# Antibody mutations at a charged site on a DUF4258 protein

This site on the DUF4258 domain-containing protein from a Syntrophomonadaceae bacterium mixes basic and acidic side chains with hydrophobic patches and exposed backbone. A binder has to cover the nonpolar surface while replacing the water it strips from the polar groups.

Target sequence: MDIVVSQHAIKRYRKRTFSFDQSDQEVEALLANVVQKGQILSRRPGDVWELKYRDSYVVVDIDIDSDKVTVITFLGDQVYRRWAKKKEIMPRYVPRKVAR

Starting antibody Fv: VH: QVQLVESGGGVVQPGRSLRLSCAASGFTFSLYEMHWVRQAPGKGLEWVAVIILFGGKKYYTDSVKGRFTISRDNSKNTLYLQMNTLRAEDTAVYYCARDSNGKEVLYYGGMDVWGKGTTVTVSS VL: DIQMTQSPSSLSASVGDRVTITCRASQSINSGLNWYQQKPGKAPKLLIYAASSLQSGVPSRFSGSGSGTDFTLTISSLQPEDFATYYCQQNYGNADTFGGGTKVEIK

Modelled complex:
Amino acid sequence: MDIVVSQHAIKRYRKRTFSFDQSDQEVEALLANVVQKGQILSRRPGDVWELKYRDSYVVVDIDIDSDKVTVITFLGDQVYRRWAKKKEIMPRYVPRKVAR
Amino acid sequence: QVQLVESGGGVVQPGRSLRLSCAASGFTFSLYEMHWVRQAPGKGLEWVAVIILFGGKKYYTDSVKGRFTISRDNSKNTLYLQMNTLRAEDTAVYYCARDSNGKEVLYYGGMDVWGKGTTVTVSS
Amino acid sequence: DIQMTQSPSSLSASVGDRVTITCRASQSINSGLNWYQQKPGKAPKLLIYAASSLQSGVPSRFSGSGSGTDFTLTISSLQPEDFATYYCQQNYGNADTFGGGTKVEIK
């Protein structure tokens, strides 16, 4: 299974952890680790999945036909999520389309 | 041959500090999450801490938060545990352990390689 | 923290017996549960990961089952080398936790 990390997820990781000193490769590895070791929390509209590994949360697209998992975004860690909850700005994933 | 060797244990008075080291060999250390697990005499296993790849995130059991710091130096293939403000209840054998690594999606892992442990005794 | 309640705390068994050890989590941990064996004076050894996956080099008489909150380690036919203490451990939460252990003794 190939793991692909989007540039959007890398930007979100840096913004939501305030970690600007890590290389793109290091952030990619950290986000891929959530896919490798994480657990599914929920299925979301648009055939995407929320995963959690410890306090790290991501949204992924799982494409079984191409044997690929794409990390679409990073929802935050415990520090950010507590902060965002107090500000009532919790991140919401809105799928590009909902098809049936 | 994959190996982990702990060092730095000893006898110390309460309130003092101690630094444990774990030397890793036989695998690409930087690709693995690393743990400390302790065992008090005659007691069960207690998880202490984990450090994620590249030192990005660290997690601790509640009883050591604010007192212990896990760290790693990937250039030296070495894991560390800095233990400050030691208490009698910190007396234990301390193991370092490697979390497993896999290519599969949703690989929940376990600690697949352990050191022999180093003994820390906190007594007056 | 997620609490793990392991039972029994000890048991006595004979070679050839089927042995069953259970762990209960204080909340759902999906399949984030591992099983370890520890012999006196030795470091623990990983037996089962992800609730039911057998670690490489571990005999097939060991098996794990369960998901959510209730988990079981089974030894189908106990061997002399299986007399040890067994621990479950969850790695679903932010922090890991071990169960209290089950000492398996020779009858």

HC and LC denote the binder's heavy and light chains, each numbered sequentially. All structures and binding outcomes here are predicted, not measured. Each trial is built on and compared with the reference, the best design so far.

## 1. HC Lys57→Arg and Tyr108→Trp

HC Lys57→Arg in CDR-H2 and Tyr108→Trp in CDR-H3 are together predicted to weaken binding greatly. In the reference, HC Lys57 forms salt bridges with target Asp55 and Asp77, while HC Tyr108 rests against target Gly38 and Gln39. The variant cannot be placed reliably. Either larger side chain may fit poorly, but their effects are not separated.

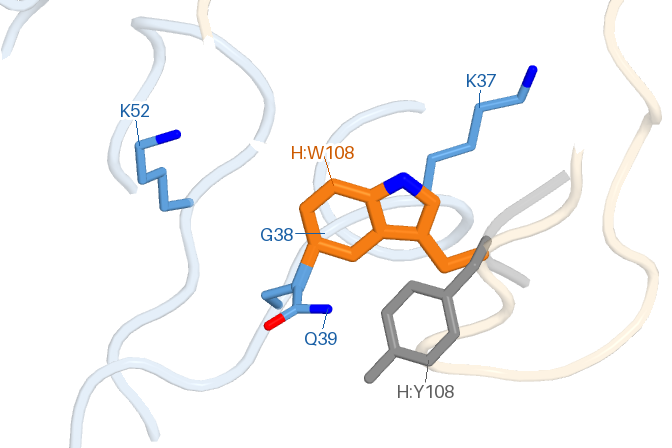
HC Tyr108→Trp, with the old side chain gray, the new one orange, and target Lys37, Gly38, Gln39 and Lys52 blue. Here and below, any dashes link polar atoms that lie close in one sampled model; the text goes by what most predictions agree on, which may be fewer bonds.

## 2. HC Glu33→Val and Ile52→Phe

With HC Glu33→Val in CDR-H1 and Ile52→Phe in CDR-H2, computed affinity falls far below the reference. HC Glu33 pairs with target Lys37 and hydrogen-bonds to target Asn33 and Tyr53, whereas HC Ile52 only grazes the surface. No dependable complex emerges. Valine's inability to make those polar contacts is a plausible cause, though the added ring may contribute.

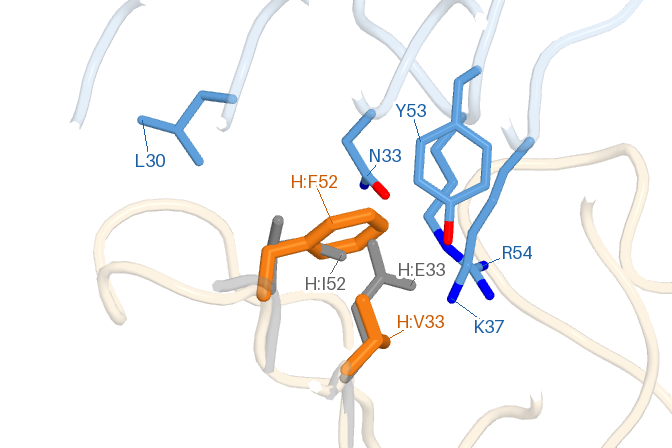
HC Glu33→Val and Ile52→Phe, overlaid on the reference pose beside target Asn33, Lys37, Tyr53 and Arg54.

## 3. HC Tyr108→Ile and LC Asn94→Lys

HC Tyr108→Ile with LC Asn94→Lys leaves a weaker predicted binder. LC Asn94, in CDR-L3, hydrogen-bonds with target Arg54, Asp55 and Gln78, and the variant's contacts are uncertain. Lysine may sit badly near that arginine, or the lost HC ring may matter.

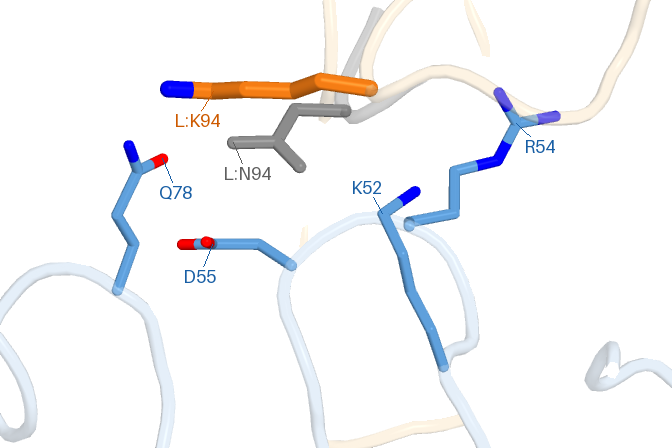
LC Asn94→Lys with target Lys52, Arg54, Asp55 and Gln78.

## 4. LC Tyr92→Glu

The LC Tyr92→Glu form is expected to grip the target much less tightly. This CDR-L3 tyrosine lies against target Gln39 and Lys52 and makes a backbone hydrogen bond to the latter. Glutamate could in principle pair with the lysine, yet it yields no trustworthy pose, suggesting that ring packing matters more here than opposite charge.

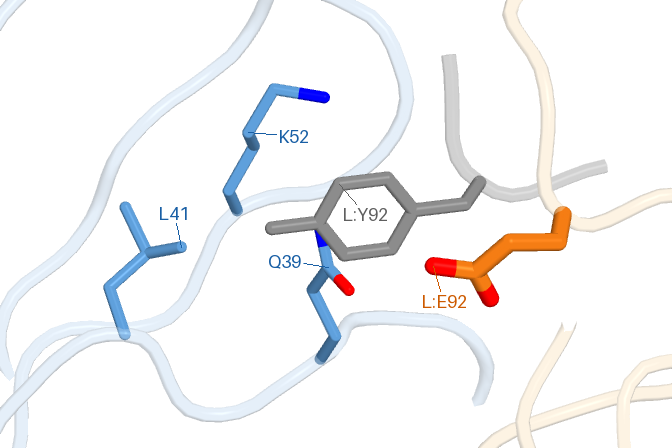
LC Tyr92→Glu with target Gln39, Leu41 and Lys52.

## 5. HC Glu33→Ile

In CDR-H1, HC Glu33→Ile sharply weakens predicted binding. The new arrangement is unresolved, but isoleucine cannot reproduce the salt bridge to target Lys37 or the hydrogen bonds to target Asn33 and Tyr53. This single mutation supports the inference from trial 2 that the position needs polar chemistry.

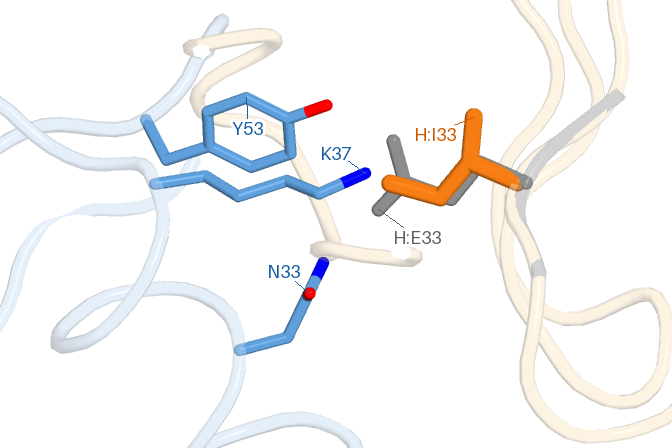
HC Glu33→Ile, overlaid on the reference pose beside target Asn33, Lys37 and Tyr53.

## 6. HC Tyr108→Phe

For HC Tyr108→Phe, modelled affinity decreases relative to the reference. Phenylalanine retains the ring that covers target Gly38 and Gln39, yet the complex becomes uncertain. The hydroxyl appears to matter, although the reference contacts do not show why.

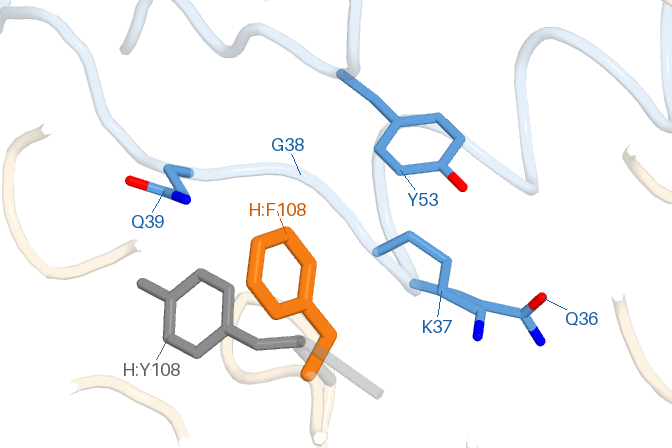
HC Tyr108→Phe with target Lys37, Gly38, Gln39 and Tyr53.

## 7. HC Ile52→Glu

HC Ile52→Glu makes the antibody a stronger predicted binder and is carried into the new reference. Isoleucine only brushes target Leu30, Tyr53 and Arg54, and glutamate makes similarly faint contact with the first two. Nearby, HC Glu33 loses its packing against target Lys37 but keeps the salt bridge. These contacts do not explain the gain.

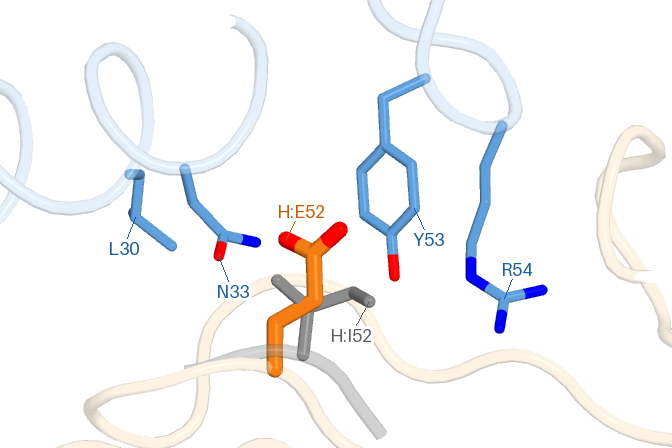
HC Ile52→Glu with target Leu30, Asn33, Tyr53 and Arg54.

## 8. LC Gly32→Glu and Gly93→Arg

The form with LC Gly32→Glu and Gly93→Arg is predicted to hold the target far less tightly. LC Gly32, in CDR-L1, scarcely reaches target Gln39, while LC Gly93, in CDR-L3, makes a backbone hydrogen bond to target Arg54. The variant has no reliable placement. The new arginine might crowd the loop or repel basic target residues, but neither mutation is tested alone.

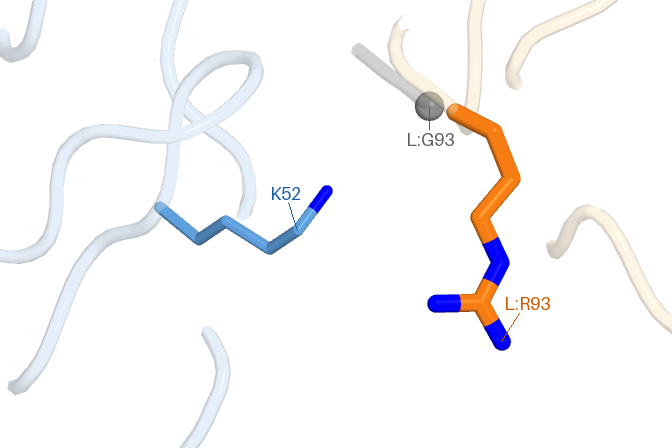
LC Gly93→Arg with target Lys52.

## 9. HC Phe54→Leu

In CDR-H2, HC Phe54→Leu greatly weakens modelled binding. Phenylalanine leans on Glu26 and Ala29 in a target helix, and the leucine variant's contacts cannot be assigned. Hydrophobicity alone seems insufficient, perhaps because a branched chain lacks the ring's reach and flat face.

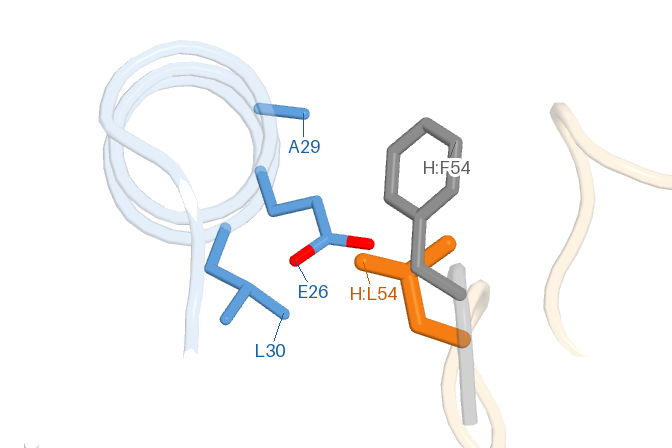
HC Phe54→Leu with target Glu26, Ala29 and Leu30.

## 10. HC Lys57→Glu and Val105→Thr

With HC Lys57→Glu and Val105→Thr, predicted affinity drops steeply. The first reverses a charge paired with target Asp55 and Asp77. The second adds a hydroxyl where CDR-H3 meets hydrophobic target Met1, Val35 and Val69. Repulsion and the cost of burying a polar group are both plausible, but the paired mutations and uncertain pose leave the cause open.

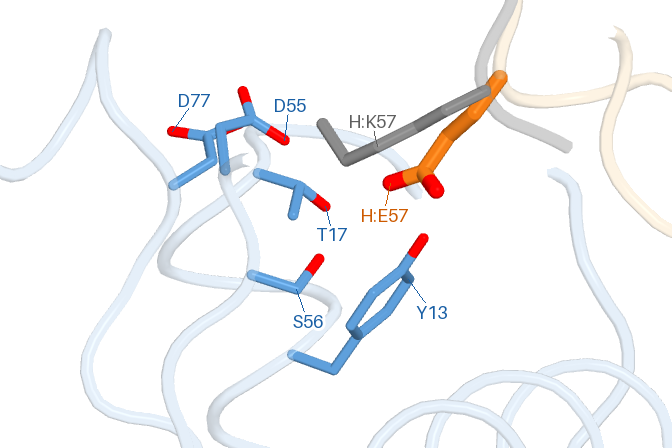
HC Lys57→Glu, overlaid on the reference pose beside target Asp55, Ser56 and Asp77.

## 11. LC Tyr92→Phe

LC Tyr92→Phe leaves a predicted binder about as good as the reference and is not carried forward. Phenylalanine preserves the packing against target Gln39 and Lys52 and the backbone hydrogen bond. Target Arg54 gains contact with HC Val50 and loses its bond to LC Gly93. Read with trial 4, this suggests that the ring matters and its hydroxyl is dispensable.

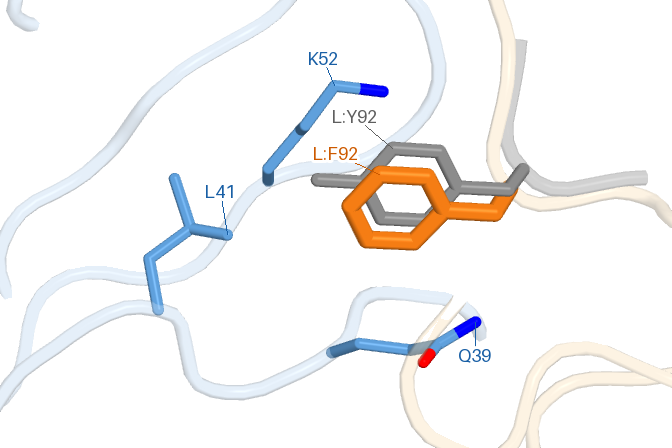
LC Tyr92→Phe with target Gln39, Leu41 and Lys52.

## 12. HC Phe54→Asn

The HC Phe54→Asn form has a much looser computed grip on the target. No convincing binding mode remains. A small amide probably cannot cover target Glu26 and Ala29 as the ring does, consistent with the leucine result.

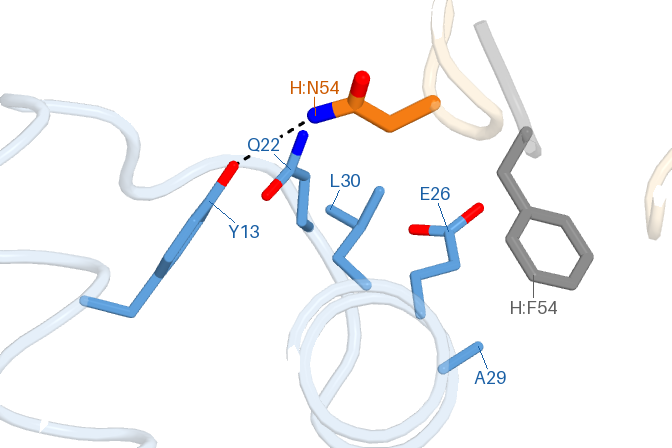
HC Phe54→Asn with target Gln22, Glu26, Ala29 and Leu30.

## 13. HC Tyr59→Asp

In CDR-H2, HC Tyr59→Asp is predicted to weaken binding severely. Tyrosine lies across target Arg54 and Asp55 and hydrogen-bonds to the latter. The variant's geometry is uncertain, but aspartate likely forfeits that packing while bringing negative charge near target Asp55.

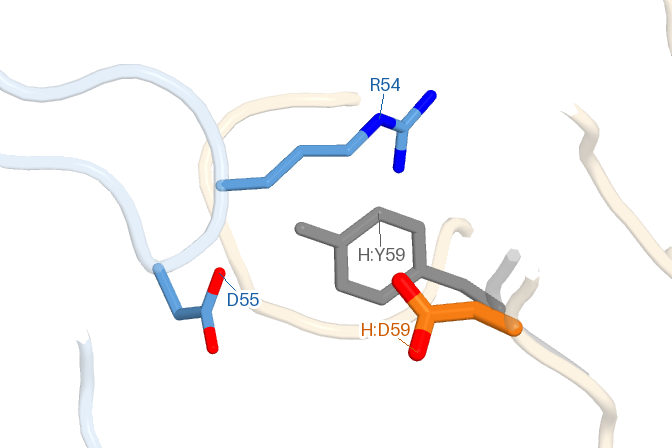
HC Tyr59→Asp, overlaid on the reference pose beside target Arg54 and Asp55.

## 14. HC Glu33→Asp and Phe54→Tyr

With HC Glu33→Asp and Phe54→Tyr, computed affinity increases, and both mutations join the reference. The shorter acid keeps its bonds to target Asn33, Lys37 and Tyr53, though it no longer packs against Tyr53. The new tyrosine still covers target Glu26 and Ala29.

Elsewhere, HC Val50 gains contact with target Arg54. HC Lys57 exchanges its salt bridge to target Asp77 for hydrogen bonds to target Ser56 and the Asp55 backbone, and HC Tyr59 loses its hydrogen bond to target Asp55. Keeping both acid and ring may let the interface settle more favorably, but neither mutation can take sole credit.

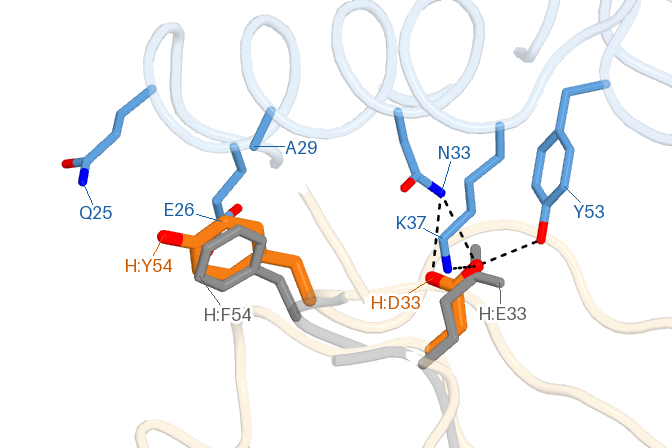
HC Glu33→Asp and Phe54→Tyr with target Glu26, Ala29, Asn33, Lys37 and Tyr53.

## 15. LC Gly32→Arg

LC Gly32→Arg gives a stronger predicted binder and is kept. Where glycine merely skims target Gln39, arginine hydrogen-bonds to the backbone of target Lys37 and Gly38. Its length and donor groups probably suit exposed carbonyls, to which the glutamate of trial 8 cannot donate.

HC Tyr108 also gains packing against target Tyr53 and a hydrogen bond to target Arg54. Target Lys52 now bonds to LC Asn94 instead of the LC Tyr92 backbone.

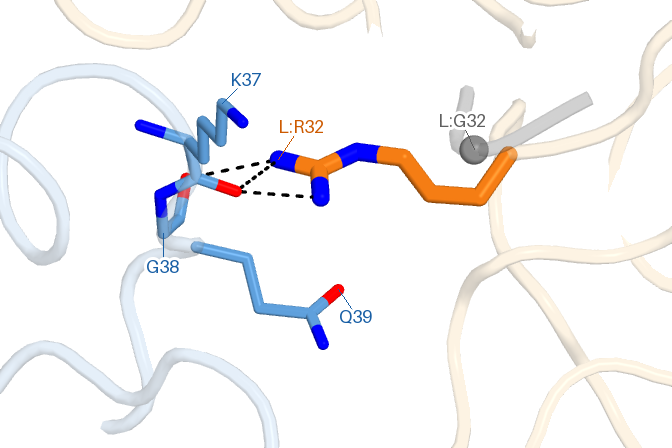
LC Gly32→Arg with target Lys37, Gly38 and Gln39.

## The resulting design

The best design combines HC Glu33→Asp, Ile52→Glu and Phe54→Tyr with LC Gly32→Arg. It is predicted to bind far better than the start, and its interface is modelled with confidence.

Final sequence: VH: QVQLVESGGGVVQPGRSLRLSCAASGFTFSLYDMHWVRQAPGKGLEWVAVIELYGGKKYYTDSVKGRFTISRDNSKNTLYLQMNTLRAEDTAVYYCARDSNGKEVLYYGGMDVWGKGTTVTVSS VL: DIQMTQSPSSLSASVGDRVTITCRASQSINSRLNWYQQKPGKAPKLLIYAASSLQSGVPSRFSGSGSGTDFTLTISSLQPEDFATYYCQQNYGNADTFGGGTKVEIK

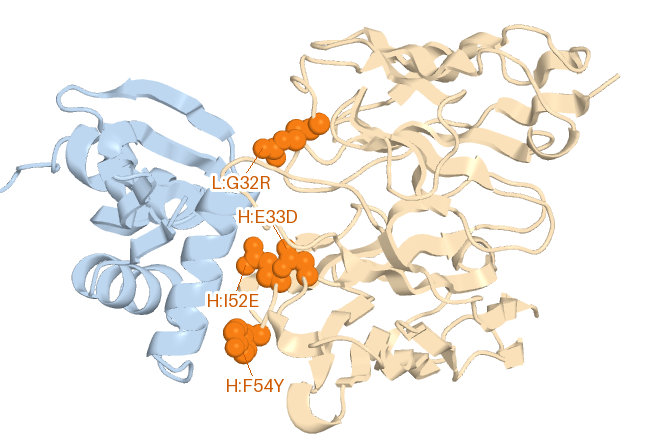
The final complex, with the target pale blue, the binder pale orange and the side chains that differ from the start as orange spheres.

## What this target wants from a binder

The predictions favor an acid at HC 33 facing target Lys37, aromatic rings at HC 54 and LC 92, tyrosines at HC 59 and HC 108, and arginine at LC 32 reaching the target backbone. They also favor glutamate at HC 52, for unclear reasons.

Several untested contacts complete the modelled interface. HC Asp99 pairs with target Lys37, LC Asp96 pairs with target Arg54, and HC Leu106 and Tyr107 bond backbone to backbone with the target around Gln36.

The predictions disfavor hydrophobic replacements for the HC 33 acid and nonaromatic replacements for the interface rings. On weaker evidence from paired mutations, they favor leaving HC Lys57, HC Val105, LC Gly93 and LC Asn94 in place.